Q: How does a nanobody grip a largely helical surface where hydrophobic side chains lie among acidic ones? It has to cover the greasy parts without burying charges that lack a partner. The target is an extradiol ring-cleavage dioxygenase LigAB LigA subunit domain-containing protein from a Marinimicrobia bacterium.

Target sequence: MIKIIKTSTSDILKFNNEDFRNYIFLLQDNLQEKLESGLTIDEILDIEDPFESLELFLPEEVYPIMVLAMINNIRSDTVMEALTEGFNKGIDDYKKKHNI

Starting nanobody: EVQLVESGGGLVQPGGSLRLSCAASGFTLTRKDVIGWVRRAPGKGEELVAYYILSLGLTDYADSVKGRFTISADISKNTAYLQMNSLRVEDTAVYYCAKFGVRGGAISYHWGQGTLVTVSS

Backbone model:
Amino acid sequence: MIKIIKTSTSDILKFNNEDFRNYIFLLQDNLQEKLESGLTIDEILDIEDPFESLELFLPEEVYPIMVLAMINNIRSDTVMEALTEGFNKGIDDYKKKHNI
Amino acid sequence: EVQLVESGGGLVQPGGSLRLSCAASGFTLTRKDVIGWVRRAPGKGEELVAYYILSLGLTDYADSVKGRFTISADISKNTAYLQMNSLRVEDTAVYYCAKFGVRGGAISYHWGQGTLVTVSS
């Protein structure tokens, strides 16, 4: 069964570092369930973009890292720390752009 | 034309070593790229075995190969490598080099044709 995971911009703006890590793990687990059900990555992406809620906040250079980790269930504390730093910068940039 | 060309595969006995190369042409590897090695065993799906996040200088590996495989890149030669040590029969697969990046807000990736690694006594 395909589960759609969406979170509003207002909820994401409230994430601390642990909230972000847990959300990334939730997205990864959901993608892994879809892959185990027999869907290909192309089929999954045609149905939905699993990263839609995060695209406004992630630096361009870290987005492929997140996709690769989720596709292959590879978890690294060092990579997660780098993603978290990129997310926090994305949040700061968004707040400046929108005078928040 | 954008191409990735893998080489260095072959037949090797268990415990042996191989070094795979991935030469990029038609584009230049940059620090914004992520390079990965993906393998497909006969009749099986794909497995990302290693990746290199060039902007962060970071590498990581699937548990199945950690400690045995080492990914590296030489940007000046526009080439990435996978050093495979202590090879096992279950490492038998076609190995593909993949480059991941973002183009216009969408994820993009390219693969080569693959290079066959057969580990057999």

A: Each variant tests that balance against the working design, meaning the best so far. All structures and outcomes here are computed predictions, untested by experiment. Numbering is sequential along each chain, and substitutions are always in the nanobody.

Q: What does V34W do in CDR1?

A: It is predicted to weaken binding. V34 rests against target P64, I65 and L68, whereas the variant has no reliable pose. Tryptophan may be too bulky there.

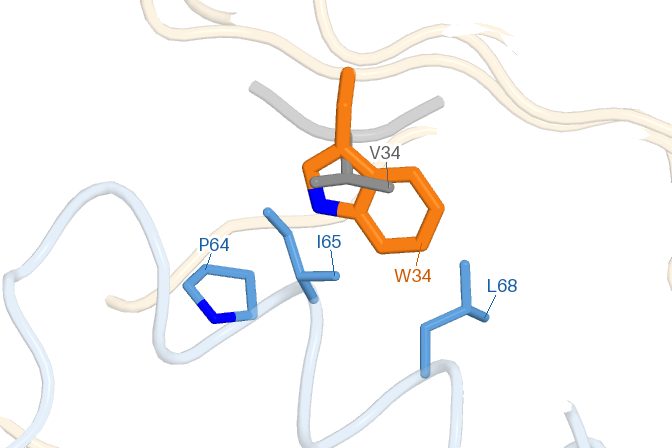
V34W beside target P64, I65 and L68, with the old side chain gray, the new one orange and target residues blue. Only one of the repeated predictions is pictured each time, with dashes for its possible hydrogen bonds; a bond that most other predictions lack is treated as absent in the text.

Q: And Y51F, in CDR2?

A: Predicted affinity decreases. Y51 touches target I74, and without its hydroxyl the nanobody cannot be confidently placed. That contact alone does not explain the loss.

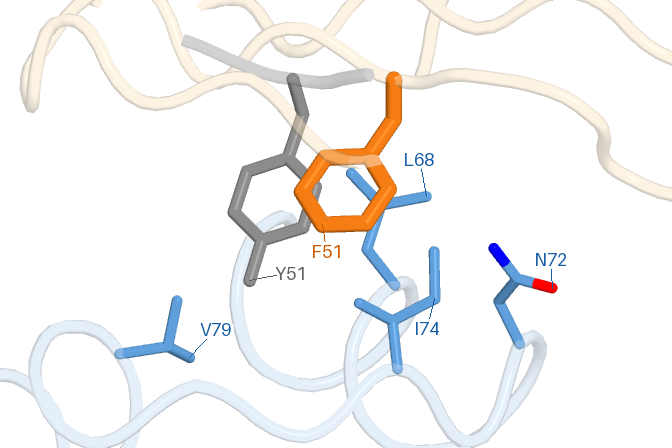
Y51F with target L68, N72, I74 and V79.

Q: What about V34K?

A: It comes out behind in the prediction, with no dependable pose. Lysine brings a charge to where valine meets target P64, I65 and L68, probably a poor match for those nonpolar neighbors.

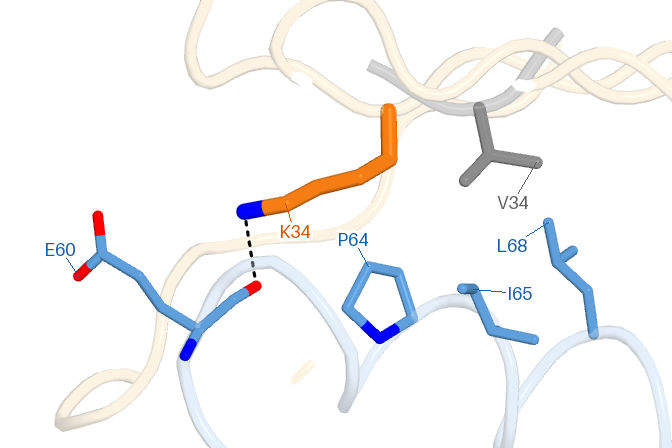
V34K with target E60, P64, I65 and L68.

Q: How does Y51V fare?

A: It is expected to be a weaker binder, and its placement is uncertain. Valine may not reach target I74 as tyrosine does, though Y51F suggests that reach is not everything.

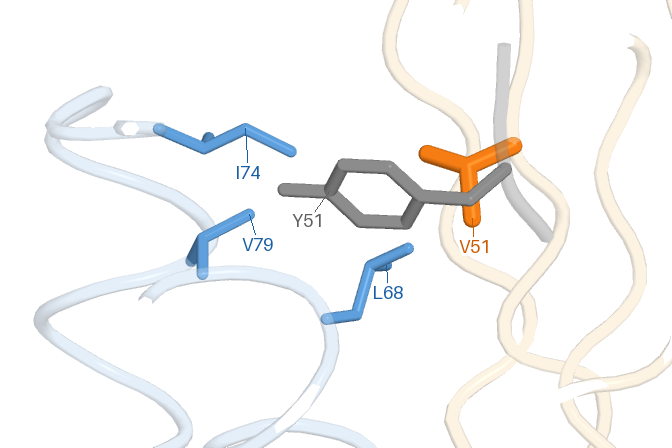
Y51V with target L68, I74 and V79.

Q: What happens with G101I, in CDR3?

A: It is predicted to diminish binding. G101 only grazes target P64, and the variant has no clear pose. The loop may need glycine's small size or backbone freedom.

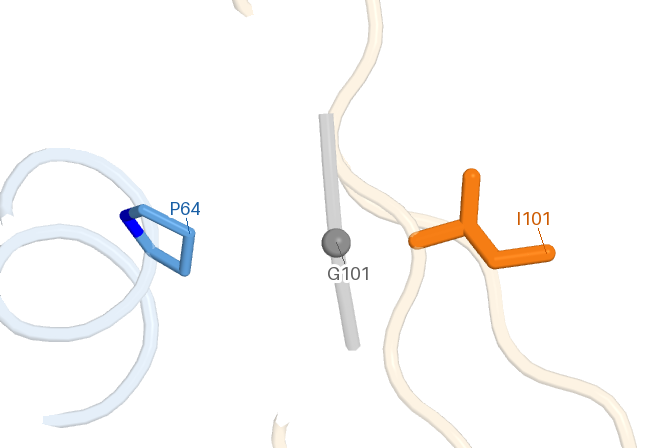
G101I near target P64.

Q: And L56Y, in CDR2?

A: Predicted affinity increases greatly, and this becomes the working design. Leucine touches target A82. Tyrosine keeps that contact, reaches target I65 and hydrogen bonds to the A82 backbone, while the overall pose shifts. A ring with a polar tip seems to suit this mix of nonpolar surface and accessible backbone.

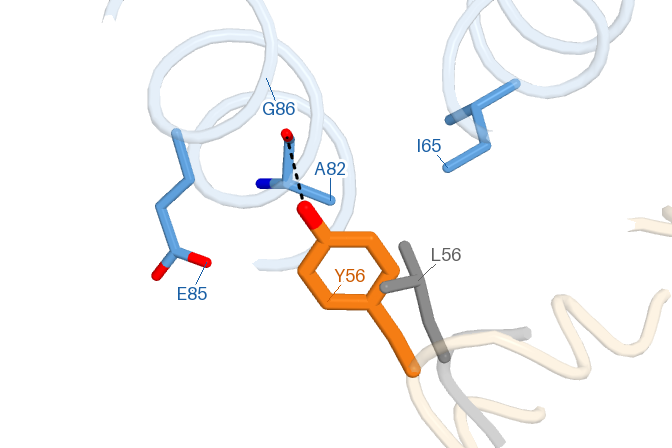
L56Y with target I65, A82, E85 and G86.

Q: With Y56 in place, what does G101Y do?

A: It comes out far behind in the prediction. Glycine now brushes target P64 and V67, while tyrosine leaves the pose unresolved. As with isoleucine, crowding or backbone strain is plausible.

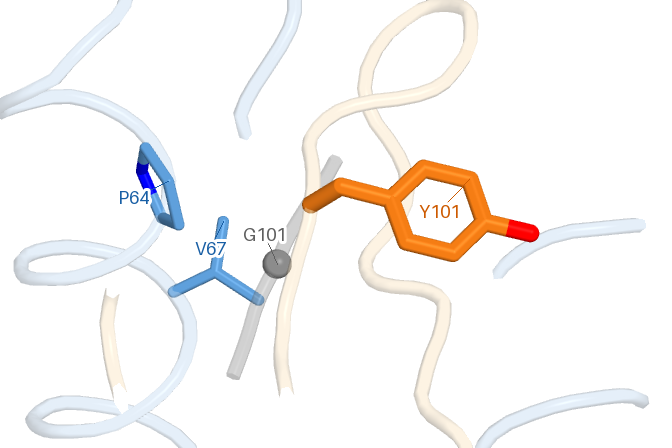
G101Y near target P64 and V67.

Q: What about Y109F, in CDR3?

A: It is predicted to weaken binding sharply. Y109 lies against target I71, but no trustworthy pose emerges with phenylalanine. The contacts do not reveal why the hydroxyl matters.

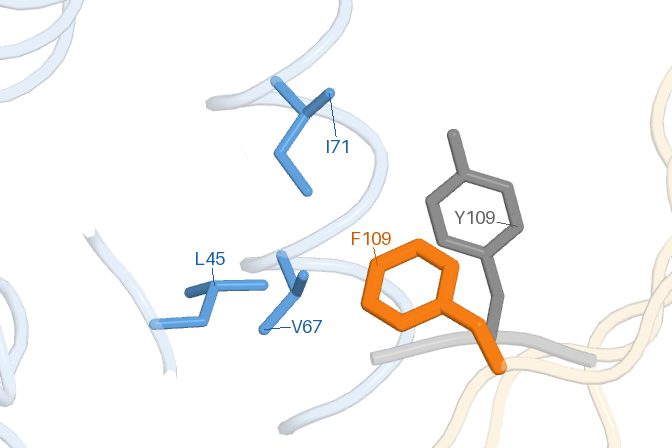
Y109F with target L45, V67 and I71.

Q: And R103T + I107F, in the same loop?

A: Predicted affinity decreases steeply, and the pose becomes uncertain. R103 hydrogen bonds to the backbone of target E55 and L58, while I107 sits against target L45, F51 and V67. Shortening the first or enlarging the second could be responsible.

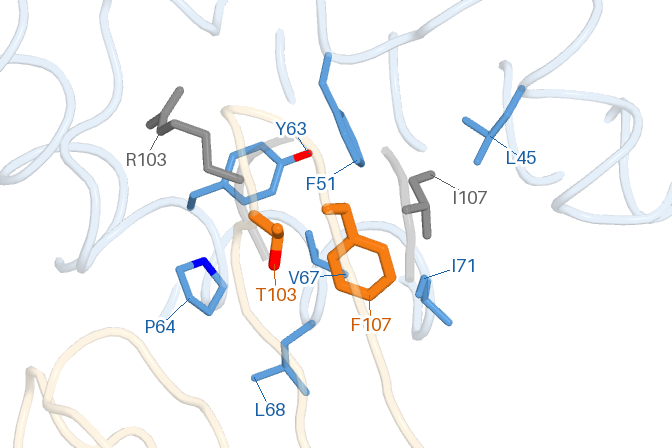
R103T + I107F laid onto the earlier pose, with target L45, F51, Y63 and V67 among the residues drawn.

Q: How does S108R, also in CDR3, turn out?

A: It is expected to be a much weaker binder. Serine skims target V67, and the arginine variant cannot be reliably positioned. A long, charged side chain may be unwelcome near that nonpolar surface.

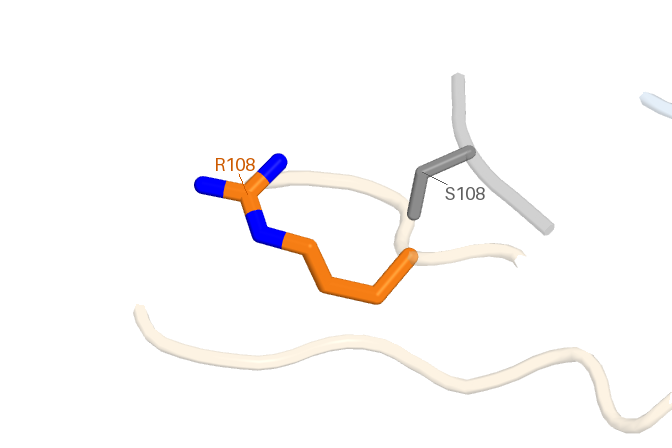
S108R, with no target residue close enough to draw.

Q: What about G101M + G105V, both in CDR3?

A: The pair is predicted to diminish binding greatly, leaving no convincing pose. G101 lightly touches target P64 and V67, and G105 has no consistent contact. Losing glycines may restrict the loop, but neither substitution can be singled out.

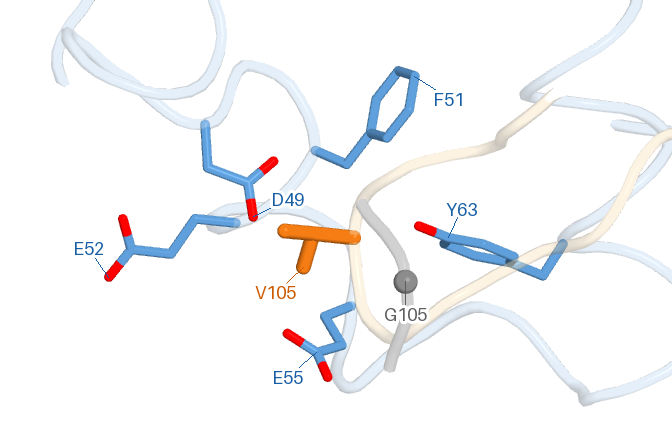
G105V laid onto the earlier pose, with target D49, F51, E52, E55 and Y63.

Q: What does F100D do in CDR3?

A: Predicted affinity decreases. Phenylalanine covers target V67 and L68, whereas aspartate meets target P64 instead. A small, charged group presumably cannot replace that hydrophobic cover.

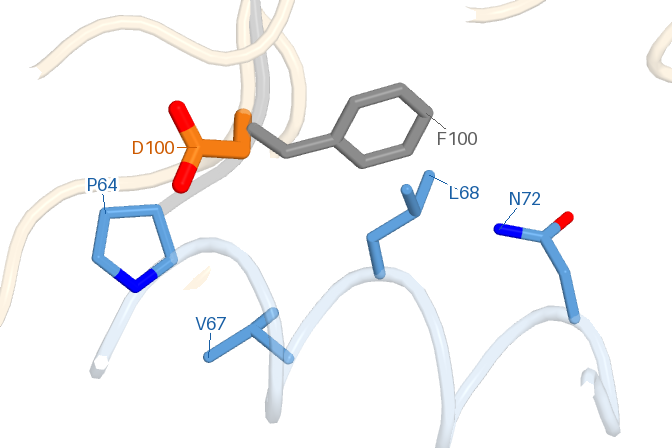
F100D with target P64, V67, L68 and N72.

Q: And V34I?

A: It comes out far behind in the prediction. Like valine, isoleucine contacts target P64, I65 and L68. Elsewhere, nanobody V102 gains target P64, but K32 loses target E61 and F100 loses target V67. One extra carbon may be enough to displace neighboring contacts.

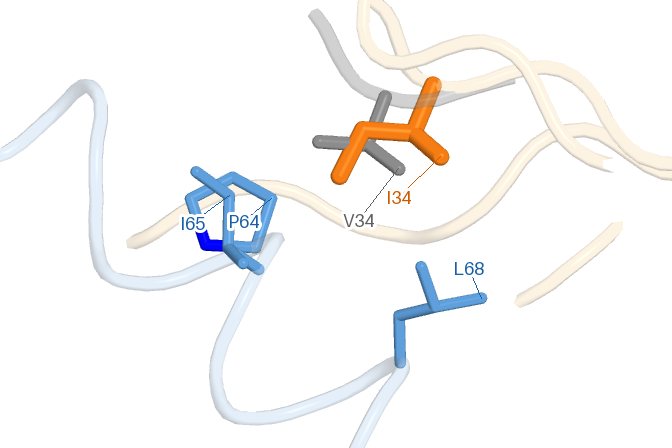
V34I with target P64, I65 and L68.

Q: How about L58I + I107S, spanning CDR2 and CDR3?

A: The pair is predicted to strengthen binding, and both enter the working design. Nanobody position 58 goes from grazing target T78 to resting against it. Position 107 gives up target L45, F51 and V67 for a faint touch on I71. This variant alone cannot apportion the gain.

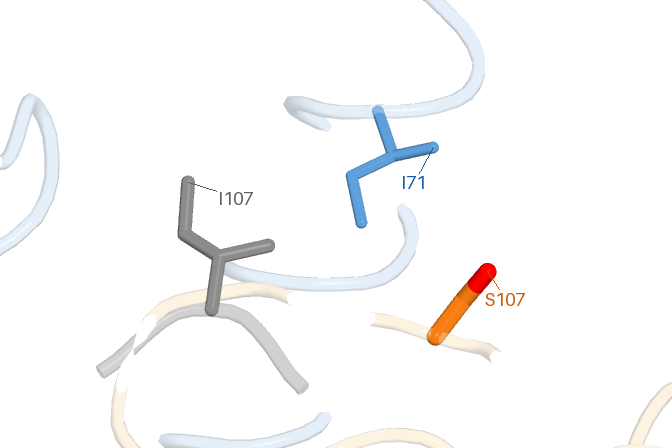
I107S near target I71, with the old binder laid onto the new pose.

Q: What if I58L restores the leucine, keeping S107?

A: Predicted affinity decreases, so I58 stays. Both side chains contact target T78 here. Isoleucine evidently contributes, perhaps through its branching near the backbone, though the contacts do not distinguish the two.

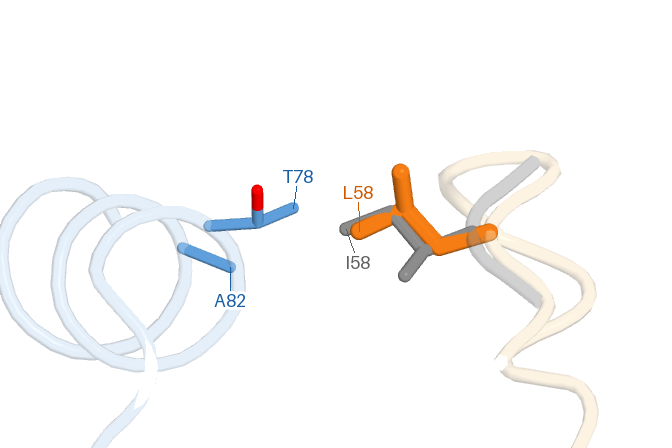
I58L with target T78 and A82.

Q: What happens with F100G + R103K?

A: It is expected to be a far weaker binder. Glycine loses target V67 and L68 and scarcely reaches P64. Lysine gives up the salt bridge that R103 now makes with target E55, but hydrogen bonds to the target backbone at E55 and L58 and touches E55, E60 and Y63. Hydrogen bonds also appear from the nanobody's G104 backbone to target E55 and from Y109 to target N72. These additions apparently cannot offset the losses.

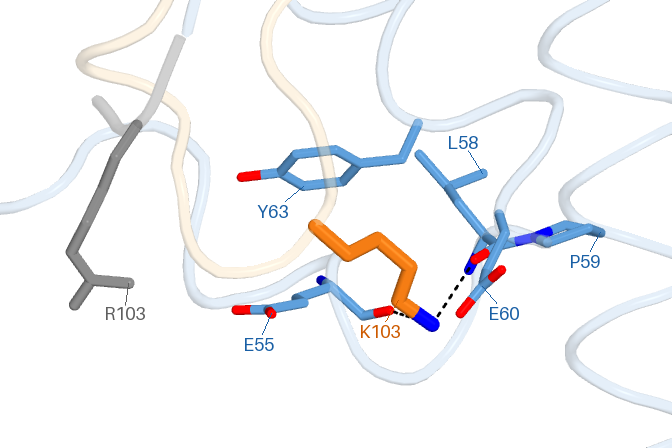
R103K with target E55, L58, P59, E60 and Y63, the old binder laid onto the new pose.

Q: And F100T alone?

A: It is predicted to weaken binding greatly. Threonine touches target P64 in place of V67 and L68, and nanobody K32 loses target E60. Since threonine is neutral, the missing ring is the likely problem it shares with aspartate and glycine.

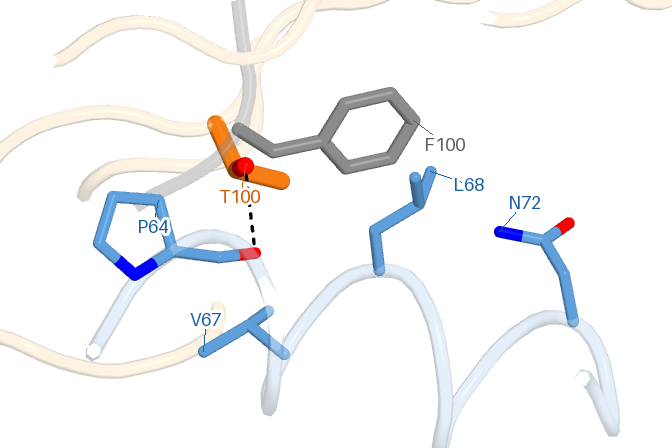
F100T with target P64, V67, L68 and N72.

Q: What does S108L do?

A: It is predicted to boost binding and joins the working design. Serine has no lasting contact at this stage, whereas leucine nestles against target L45, F51 and I71. It covers part of the hydrophobic patch that nanobody I107 once touched, which may explain why it fares differently from charged arginine.

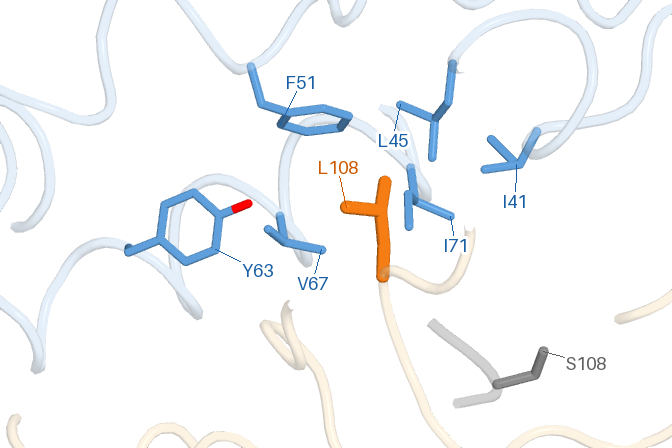
S108L with target L45, F51, I71 and their neighbors, the old binder laid onto the new pose.

Q: And Y56D?

A: Predicted affinity decreases sharply. Aspartate hardly reaches target I65 and A82 and lacks tyrosine's hydrogen bond to the A82 backbone. It is probably too short, and its carboxylate cannot donate a hydrogen bond.

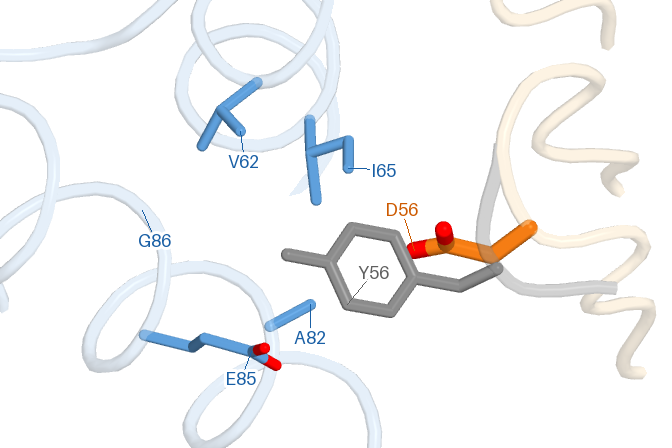
Y56D with target V62, I65, A82, E85 and G86.

Q: Which design ranks highest overall?

A: The one carrying L56Y + L58I + I107S + S108L. It comes out far ahead of the start in the prediction, with a confidently modelled interface.

Its sequence: EVQLVESGGGLVQPGGSLRLSCAASGFTLTRKDVIGWVRRAPGKGEELVAYYILSYGITDYADSVKGRFTISADISKNTAYLQMNSLRVEDTAVYYCAKFGVRGGASLYHWGQGTLVTVSS

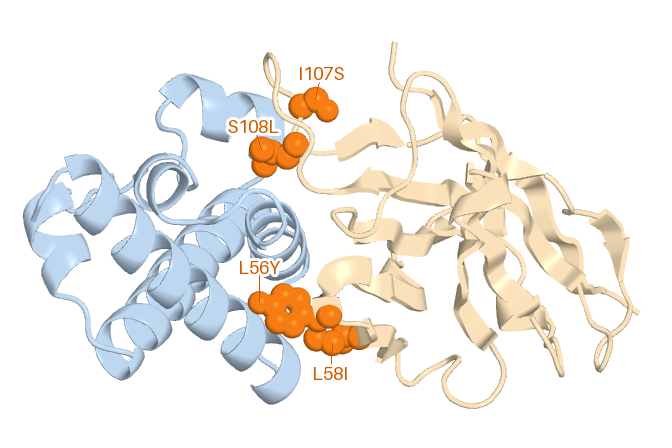
The whole final complex, with the target pale blue, the nanobody pale orange and side chains that differ from the start as orange spheres.

Q: What does this target want from a binder?

A: The predictions favor closely fitted hydrophobic side chains on its helices. In the nanobody, that means valine at 34 against target P64, I65 and L68, phenylalanine at 100 over target V67 and L68, isoleucine at 58 on target T78, and leucine at 108 against target L45, F51 and I71. Tyrosine at 56 combines packing with a hydrogen bond to the backbone of target A82, and tyrosine is also preferred to phenylalanine at 51 and 109.

Nanobody K32 and R103 form modelled salt bridges with target E60 and E55, respectively, though neither is tested alone. The predictions disfavor the charged residues tried at 34, 56, 100 and 108, extra bulk at 34, small side chains at 100, and large ones in place of G101.